# Shaping a minibinder against a Streptomyces carboxymuconolactone decarboxylase

The starting design is a 72-residue helical minibinder that rests its first and third helices on carboxymuconolactone decarboxylase from an unclassified Streptomyces.

Target sequence, possibly a single domain: MSARTAAAVALLKESPETLDGFLKLSAIFESTTLDPHSRETVVLTVAERHQCHLCVDMHEAKMAALGPAPDAERLAAVRTFTLRVLASSGAVSDEDLAAFAKAGYTRRNALEVVLGVGTYTLSTFANRLTRAA

Starting design: HLTDTQVAARVQGAMFDARKEYSDAGEILAAFRRAMQALLDQGNISQEEYDEFVAAFEDVLRAYMALKRRQQ

Folding the sequences together gives this model.
Amino acid sequence: MSARTAAAVALLKESPETLDGFLKLSAIFESTTLDPHSRETVVLTVAERHQCHLCVDMHEAKMAALGPAPDAERLAAVRTFTLRVLASSGAVSDEDLAAFAKAGYTRRNALEVVLGVGTYTLSTFANRLTRAA
Amino acid sequence: HLTDTQVAARVQGAMFDARKEYSDAGEILAAFRRAMQALLDQGNISQEEYDEFVAAFEDVLRAYMALKRRQQ
Repeated sequence: MSARTAAAVALLKESPETLDGFLKLSAIFESTTLDPHSRETVVLTVAERHQCHLCVDMHEAKMAALGPAPDAERLAAVRTFTLRVLASSGAVSDEDLAAFAKAGYTRRNALEVVLGVGTYTLSTFANRLTRAA
Repeated sequence: HLTDTQVAARVQGAMFDARKEYSDAGEILAAFRRAMQALLDQGNISQEEYDEFVAAFEDVLRAYMALKRRQQ
């Protein structure tokens, strides 16, 4: 396992452009108006959907470090919305948008979910391609 | 004790965090070494694993810094 991890890290030298893109996009996502618990919920949803076990472990740890979420129902709503974005390739229904809004999220937040989906599809696909965990 | 997947997540997370926090190659490498030292001190990696992760990251960092120079 340790040699596999070192090899996966070493492979990232092959496209520093890909790494640079991810670092820039992730920094932008971290500066969005989504609260930290919502941001990690989006990332975990993407990581689980794309079956990146390393990504799930990393972001479960990040979520735990945030402490308890004050509103589990709200986080369930952003998880559901993220799954709908993934399933529809962005063409969510009016009902999906209405449910997201009812949970207290804005139209700006809906676009920020799209940003998170793109950013963390990049990292999850890269990790799976390099066979990282 | 961390699982192998959890160790890998900590290694990758440290790599990302160091590059987000610092722009100087020496500072980036030092931050990564500190994170690997913590894993070593905890008994979660061996000295051989520490050396392998640092060497791999040095190669990644060299390629990344070369890209950043070309972008200037």

From helix 1, the binder's Ala9 and Gln12 meet target Leu54 and Met58, while Phe16 and Arg19 cover target Leu19 and Leu23. Helix 3 runs past target Val9, Leu12 and Pro16 to Asp20. Every structure and binding outcome here is computed, with nothing measured in a lab.

Each step changes the incumbent, the best design so far. All changes are to the binder.

## 1. A8P, F53H and Y64R

Q: Should A8P, F53H and Y64R go into affinity maturation?

A: No; they are predicted to undermine binding severely. The variant cannot be placed reliably, leaving only the old contacts to reason from. Ala8 and Phe53 sit against target Thr5, and Tyr64 covers target Leu19 and Leu23 while hydrogen-bonding to Asp20. Proline may disrupt helix 1, and the other changes make contact surfaces more polar.

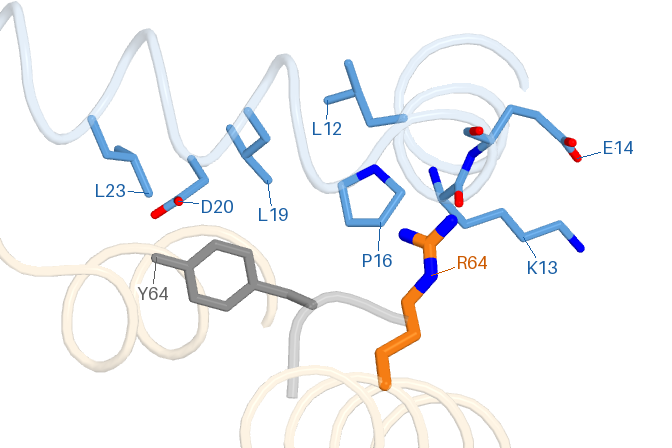
Y64R, overlaid on the earlier pose near target Leu19, Asp20 and Leu23, with the old side chain gray, the new one orange and target residues blue. Only one of the repeated predictions is pictured each time, with dashes for its possible hydrogen bonds; the text follows the consensus of the predictions, so the two can differ.

## 2. D4P, N44H and L67Y

Q: Should I expect D4P, N44H and L67Y to leave binding intact, or change it?

A: Change it, much for the worse, according to the prediction. Pro4 still touches target Met1, loop position 44 has no lasting contact either way, and Tyr67 keeps leucine's partners while adding a hydrogen bond to target Asp20. Helix 3 loses some packing on target Ala10 and Pro16, but the contacts hardly explain so large a drop.

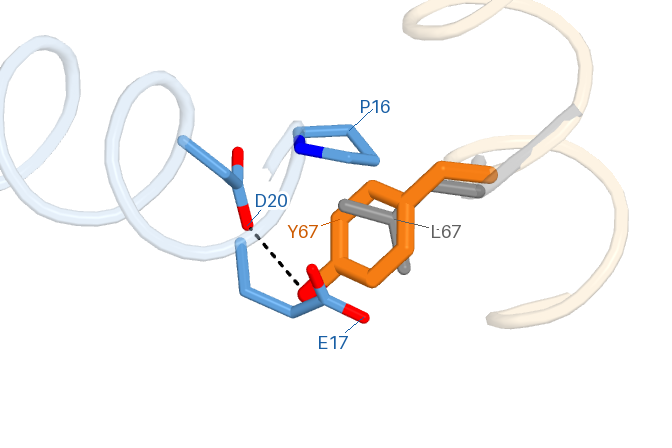
L67Y beside target Pro16, Glu17 and Asp20.

## 3. R19L

Q: Would swapping the incumbent for the R19L variant improve our hit?

A: Yes, a large predicted improvement, making this the incumbent. Both side chains lie on target Leu19 and Leu23 from helix 1. Leucine probably suits this oily patch because it covers it without bringing a charge that prefers water. Binder Asp59 also gains a salt bridge to target Lys13.

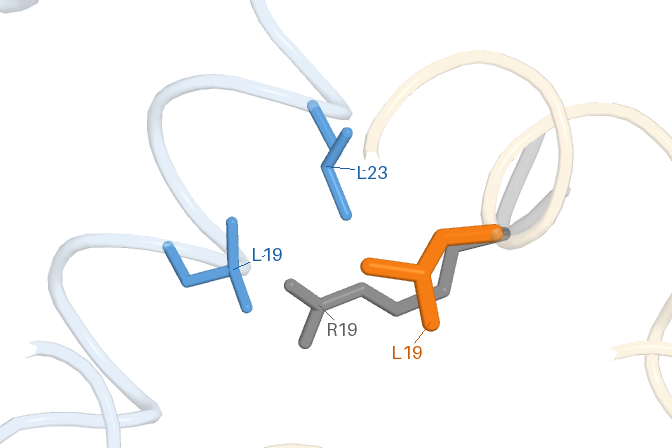
R19L against target Leu19 and Leu23.

## 4. L19N, L67N and K68R

Q: Would L19N, L67N and K68R be a gain or a loss?

A: A heavy predicted loss, with no dependable pose. Polar asparagines replace the leucines covering the target's Leu19–Leu23 patch and Pro16, plausibly removing nonpolar packing from both helices. Arg68 retains the charge that pairs with target Asp20, though its effect cannot be separated.

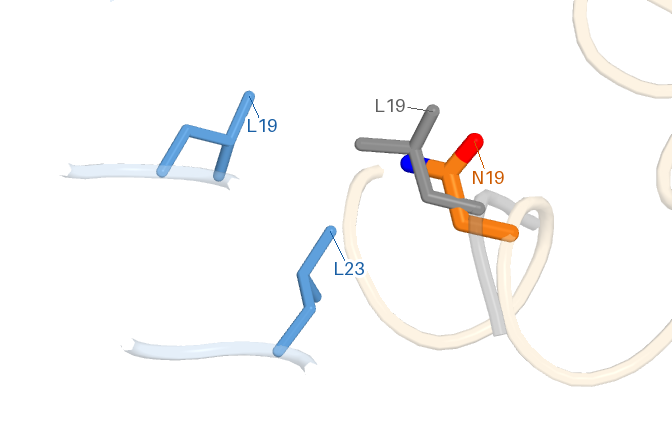
L19N, overlaid on the earlier pose beside target Leu19 and Leu23.

## 5. A63E, Y64K and L67M

Q: Would you expect A63E, Y64K and L67M to destabilise the complex?

A: Yes, the modelled complex is less stable. Met67 preserves leucine's contacts, but Glu63 only grazes target Pro16, where alanine fitted snugly. Lys64 gives up tyrosine's packing and its hydrogen bond to target Asp20. These charged residues may cover the surface poorly.

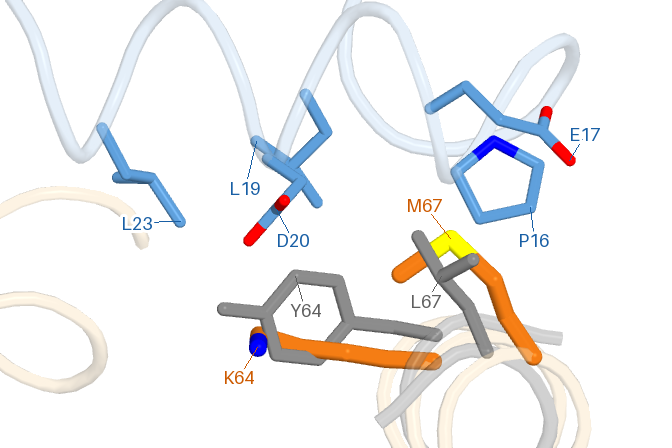
L67M and Y64K near target Pro16, Leu19, Asp20 and Leu23.

## 6. A63V

Q: Should A63V go into affinity maturation?

A: It is optional; predicted binding seems unaffected, so the incumbent stays. Valine keeps alanine's contact with target Pro16 and loses that with Lys13. This helix 3 site apparently accepts a slightly larger nonpolar group without rewarding it.

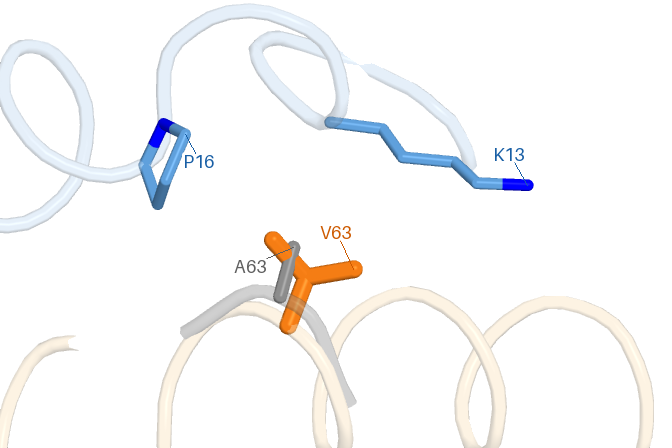
A63V beside target Lys13 and Pro16.

## 7. Q12L, L67I and K68L

Q: Should I expect Q12L, L67I and K68L to leave binding intact, or change it?

A: Change it, for the worse, in the model. Leu12 keeps target Leu54 but loses Met58 and the hydrogen bond to Asn127. Ile67 packs as before, while Leu68 cannot form lysine's salt bridge to target Asp20. Either loss could contribute.

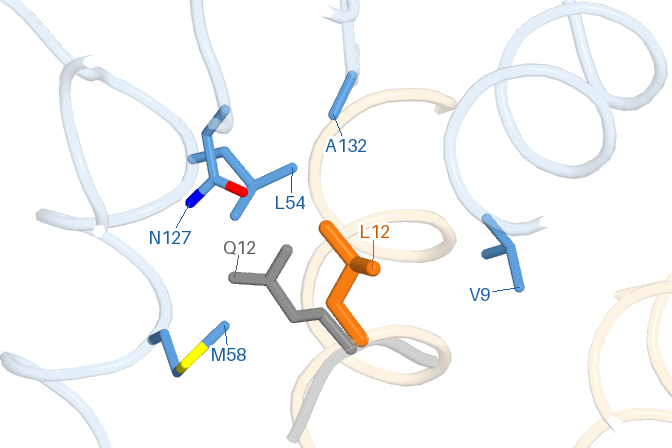
Q12L near target Leu54, Met58 and Asn127.

## 8. A8R, E49D and Q71E

Q: Would swapping the incumbent for the A8R, E49D and Q71E variant improve our hit?

A: No, a predicted setback. Arg8 reaches the backbone of target Ala132 but leaves Leu54. Asp49 retains the hydrogen bond to target Ser2. Near the binder's end, Glu71 replaces a hydrogen bond to target Asp20 with a neighbouring negative charge, so repulsion may add to the lost packing.

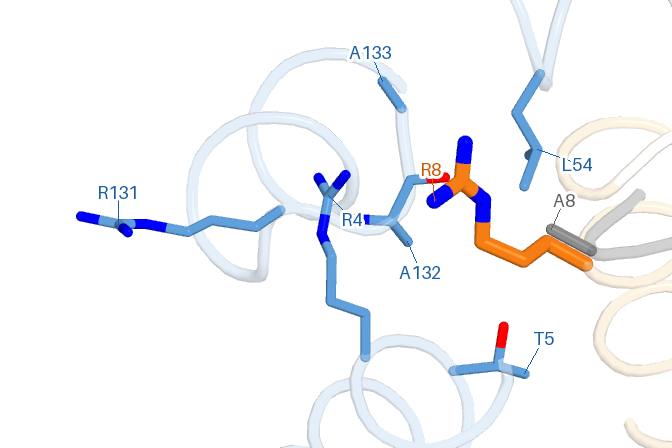
A8R among target Thr5, Leu54 and Ala132.

## 9. Q12T

Q: Would Q12T be a gain or a loss?

A: Neither, by prediction. Threonine stays against target Leu54 and Met58 but drops the hydrogen bond to Asn127. That bond looks dispensable, so its loss alone probably does not explain step 7.

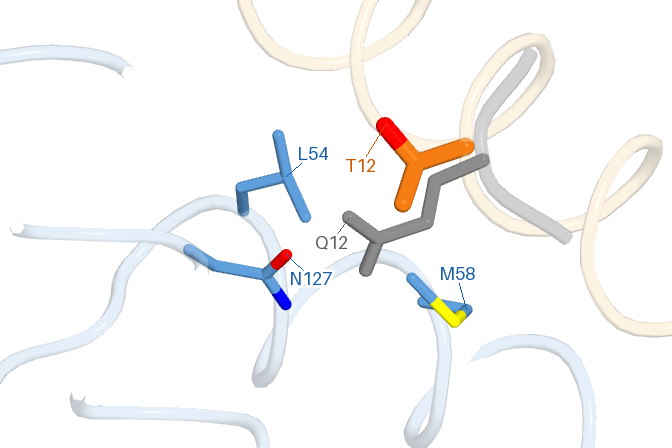
Q12T near target Leu54, Met58 and Asn127.

## 10. D4I

Q: Would you expect D4I to destabilise the complex?

A: No, computed stability stays about the same. Asp4, early in helix 1, rests on target Met1, which isoleucine merely brushes. This peripheral contact seems to contribute little.

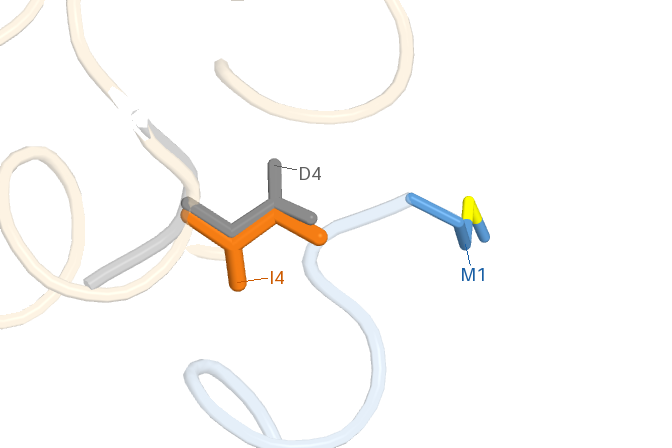
D4I beside target Met1.

## 11. R70I

Q: Should R70I go into affinity maturation?

A: It is optional; predicted binding is essentially unchanged. Isoleucine removes the salt bridge from the end of helix 3 to target Glu17 and finds no replacement. Exposed charge pairs often add little because water competes for both partners.

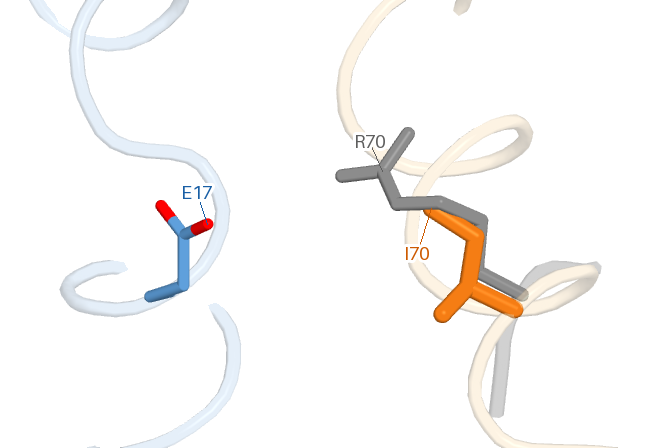
R70I near target Glu17.

## 12. V11T

Q: Should I expect V11T to leave binding intact, or change it?

A: Leave it intact, the model suggests. Threonine resembles valine in shape and maintains helix 1's contact with target Thr5, apparently accommodating its hydroxyl at little cost.

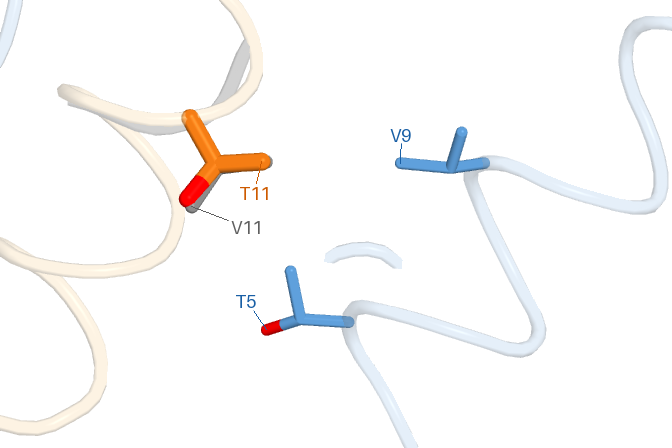
V11T near target Thr5 and Val9.

## 13. A9S

Q: Would swapping the incumbent for the A9S variant improve our hit?

A: No, it is predicted to be a lateral move. Serine keeps alanine's place against target Leu54, Asp57 and Met58, adding hydrogen bonds to Asp57 and the Met58 backbone. These may only repay the cost of taking a hydroxyl out of water.

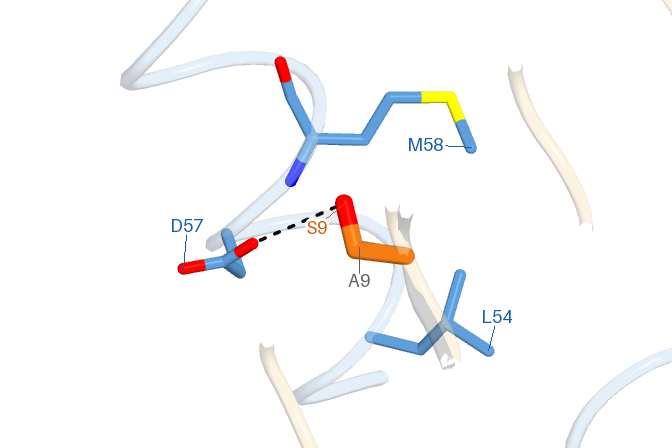
A9S against target Leu54, Asp57 and Met58.

## 14. K20R

Q: Would K20R be a gain or a loss?

A: Neither is predicted. Arginine keeps helix 1's packing on target Leu23 and hydrogen bond to Ser26. It loses the salt bridge to target Glu30 and approaches positively charged Lys62, suggesting that exact charge pairing matters little here.

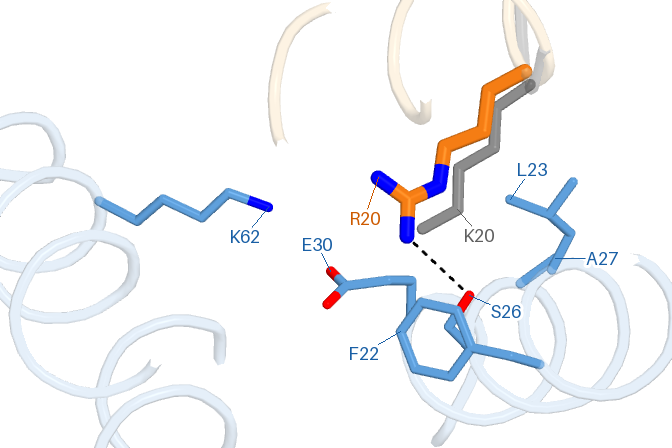
K20R among target Leu23, Ser26, Glu30 and Lys62.

## 15. G13M, A63W and Y64R

Q: Would you expect G13M, A63W and Y64R to destabilise the complex?

A: Yes, the prediction is a less stable complex. Met13 packs against target Met58 and Lys62, where glycine scarcely reached, and Trp63 trades target Lys13 for Glu14. Arg64 forms a salt bridge to target Asp20 but leaves Leu19. The new contacts may not offset the added bulk and missing aromatic ring.

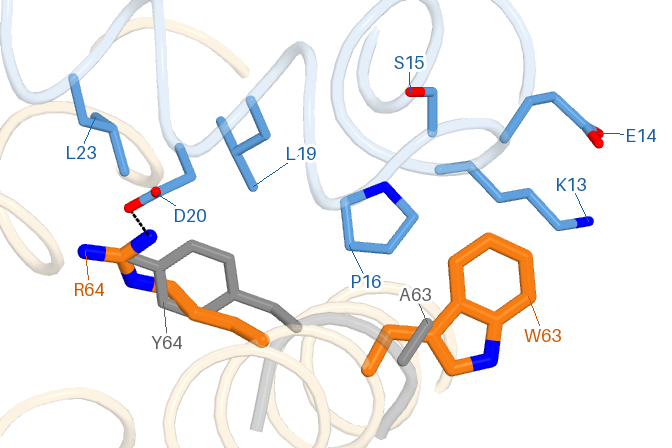
Y64R and A63W near target Glu14, Pro16, Asp20 and Leu23.

## 16. M15A, L19V and A63W

Q: Should M15A, L19V and A63W go into affinity maturation?

A: No; they are predicted to weaken binding sharply. Ala15 hardly reaches target Leu12, which methionine covered. Val19 keeps target Leu23 but loses target Leu19, and Trp63 only skims target Pro16. Shortening both helix 1 side chains probably leaves the hydrophobic core underfilled, though tryptophan may share the blame.

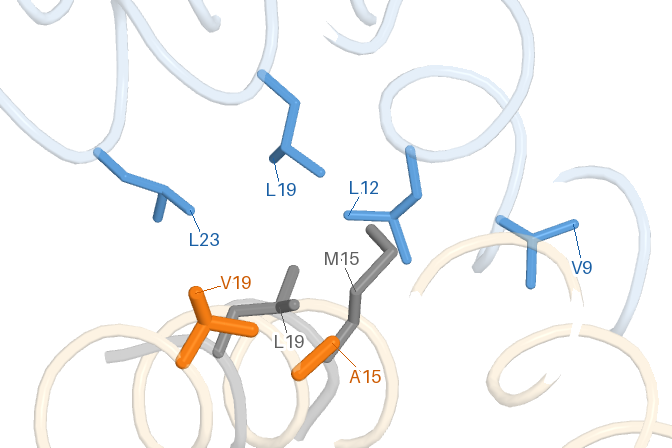
L19V and M15A facing target Leu12, Leu19 and Leu23.

## 17. D4P

Q: Should I expect D4P to leave binding intact, or change it?

A: Leave it intact, as computed. Proline keeps aspartate's contact with target Met1, and helices often tolerate it in their first turn. D4P alone is therefore an unlikely cause of the drop in step 2.

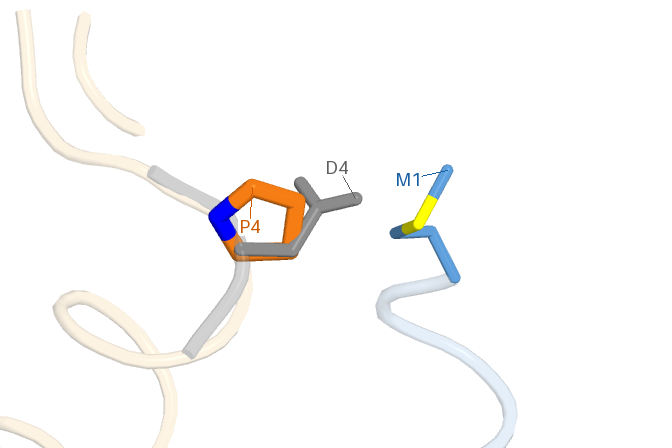
D4P beside target Met1.

## 18. F16I, A18V and L67Y

Q: Would swapping the incumbent for the F16I, A18V and L67Y variant improve our hit?

A: Yes, a predicted improvement, and it becomes the incumbent. Ile16 keeps target Phe22 but releases target Leu19 and Leu23, which binder Leu19 still covers. Position 18 remains off the interface, and Tyr67 keeps leucine's contacts with target Pro16, Glu17 and Asp20. Helix 1 seems to resettle, gaining contacts with target Arg4 and Ala8 while losing others. No change can be credited individually, especially as L67Y also appeared in step 2.

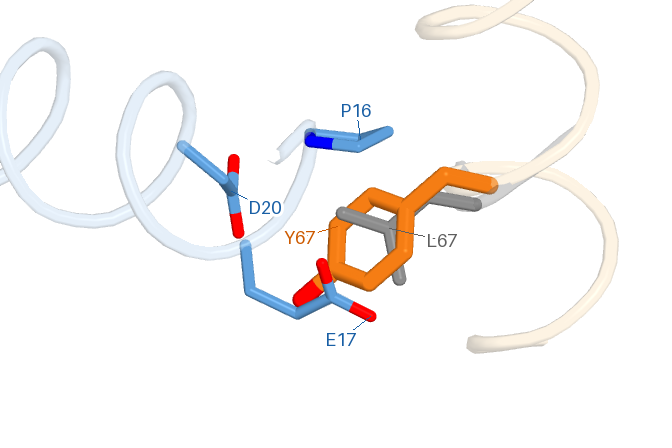
L67Y against target Pro16, Glu17 and Asp20.

## The resulting design

The best design carries R19L, F16I, A18V and L67Y. It is predicted to bind far better than the start, through a confidently modelled interface.

Final sequence: HLTDTQVAARVQGAMIDVLKEYSDAGEILAAFRRAMQALLDQGNISQEEYDEFVAAFEDVLRAYMAYKRRQQ

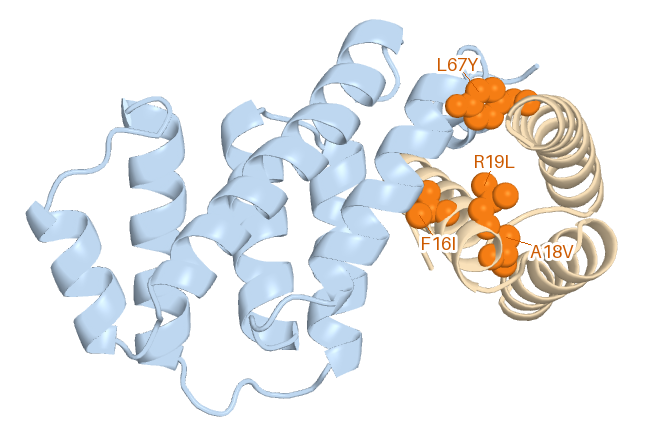
The final complex, with the target pale blue, the binder pale orange and side chains that differ from the start as orange spheres.

## What this target wants

The predictions favor nonpolar coverage of target Leu12, Leu19, Phe22 and Leu23. The clearest evidence is for leucine at binder position 19, supported by Met15 and a hydrophobic residue at 16. Tyr64 appears useful for combining packing with a hydrogen bond to target Asp20, beside a large uncharged residue at 67 and a positive one at 68. Near target Leu54 and Met58, a small side chain fits at binder position 9, and glutamine or threonine at 12.

Peripheral positions 4 and 70 look tolerant, and extra hydrogen bonds need not improve predicted binding. The predictions disfavor arginine at 19 and, less certainly because these changes came in groups, shortening 15 or 19, charging 63 or 64, putting tryptophan at 63, placing proline inside helix 1, or bringing negative charge near target Asp20.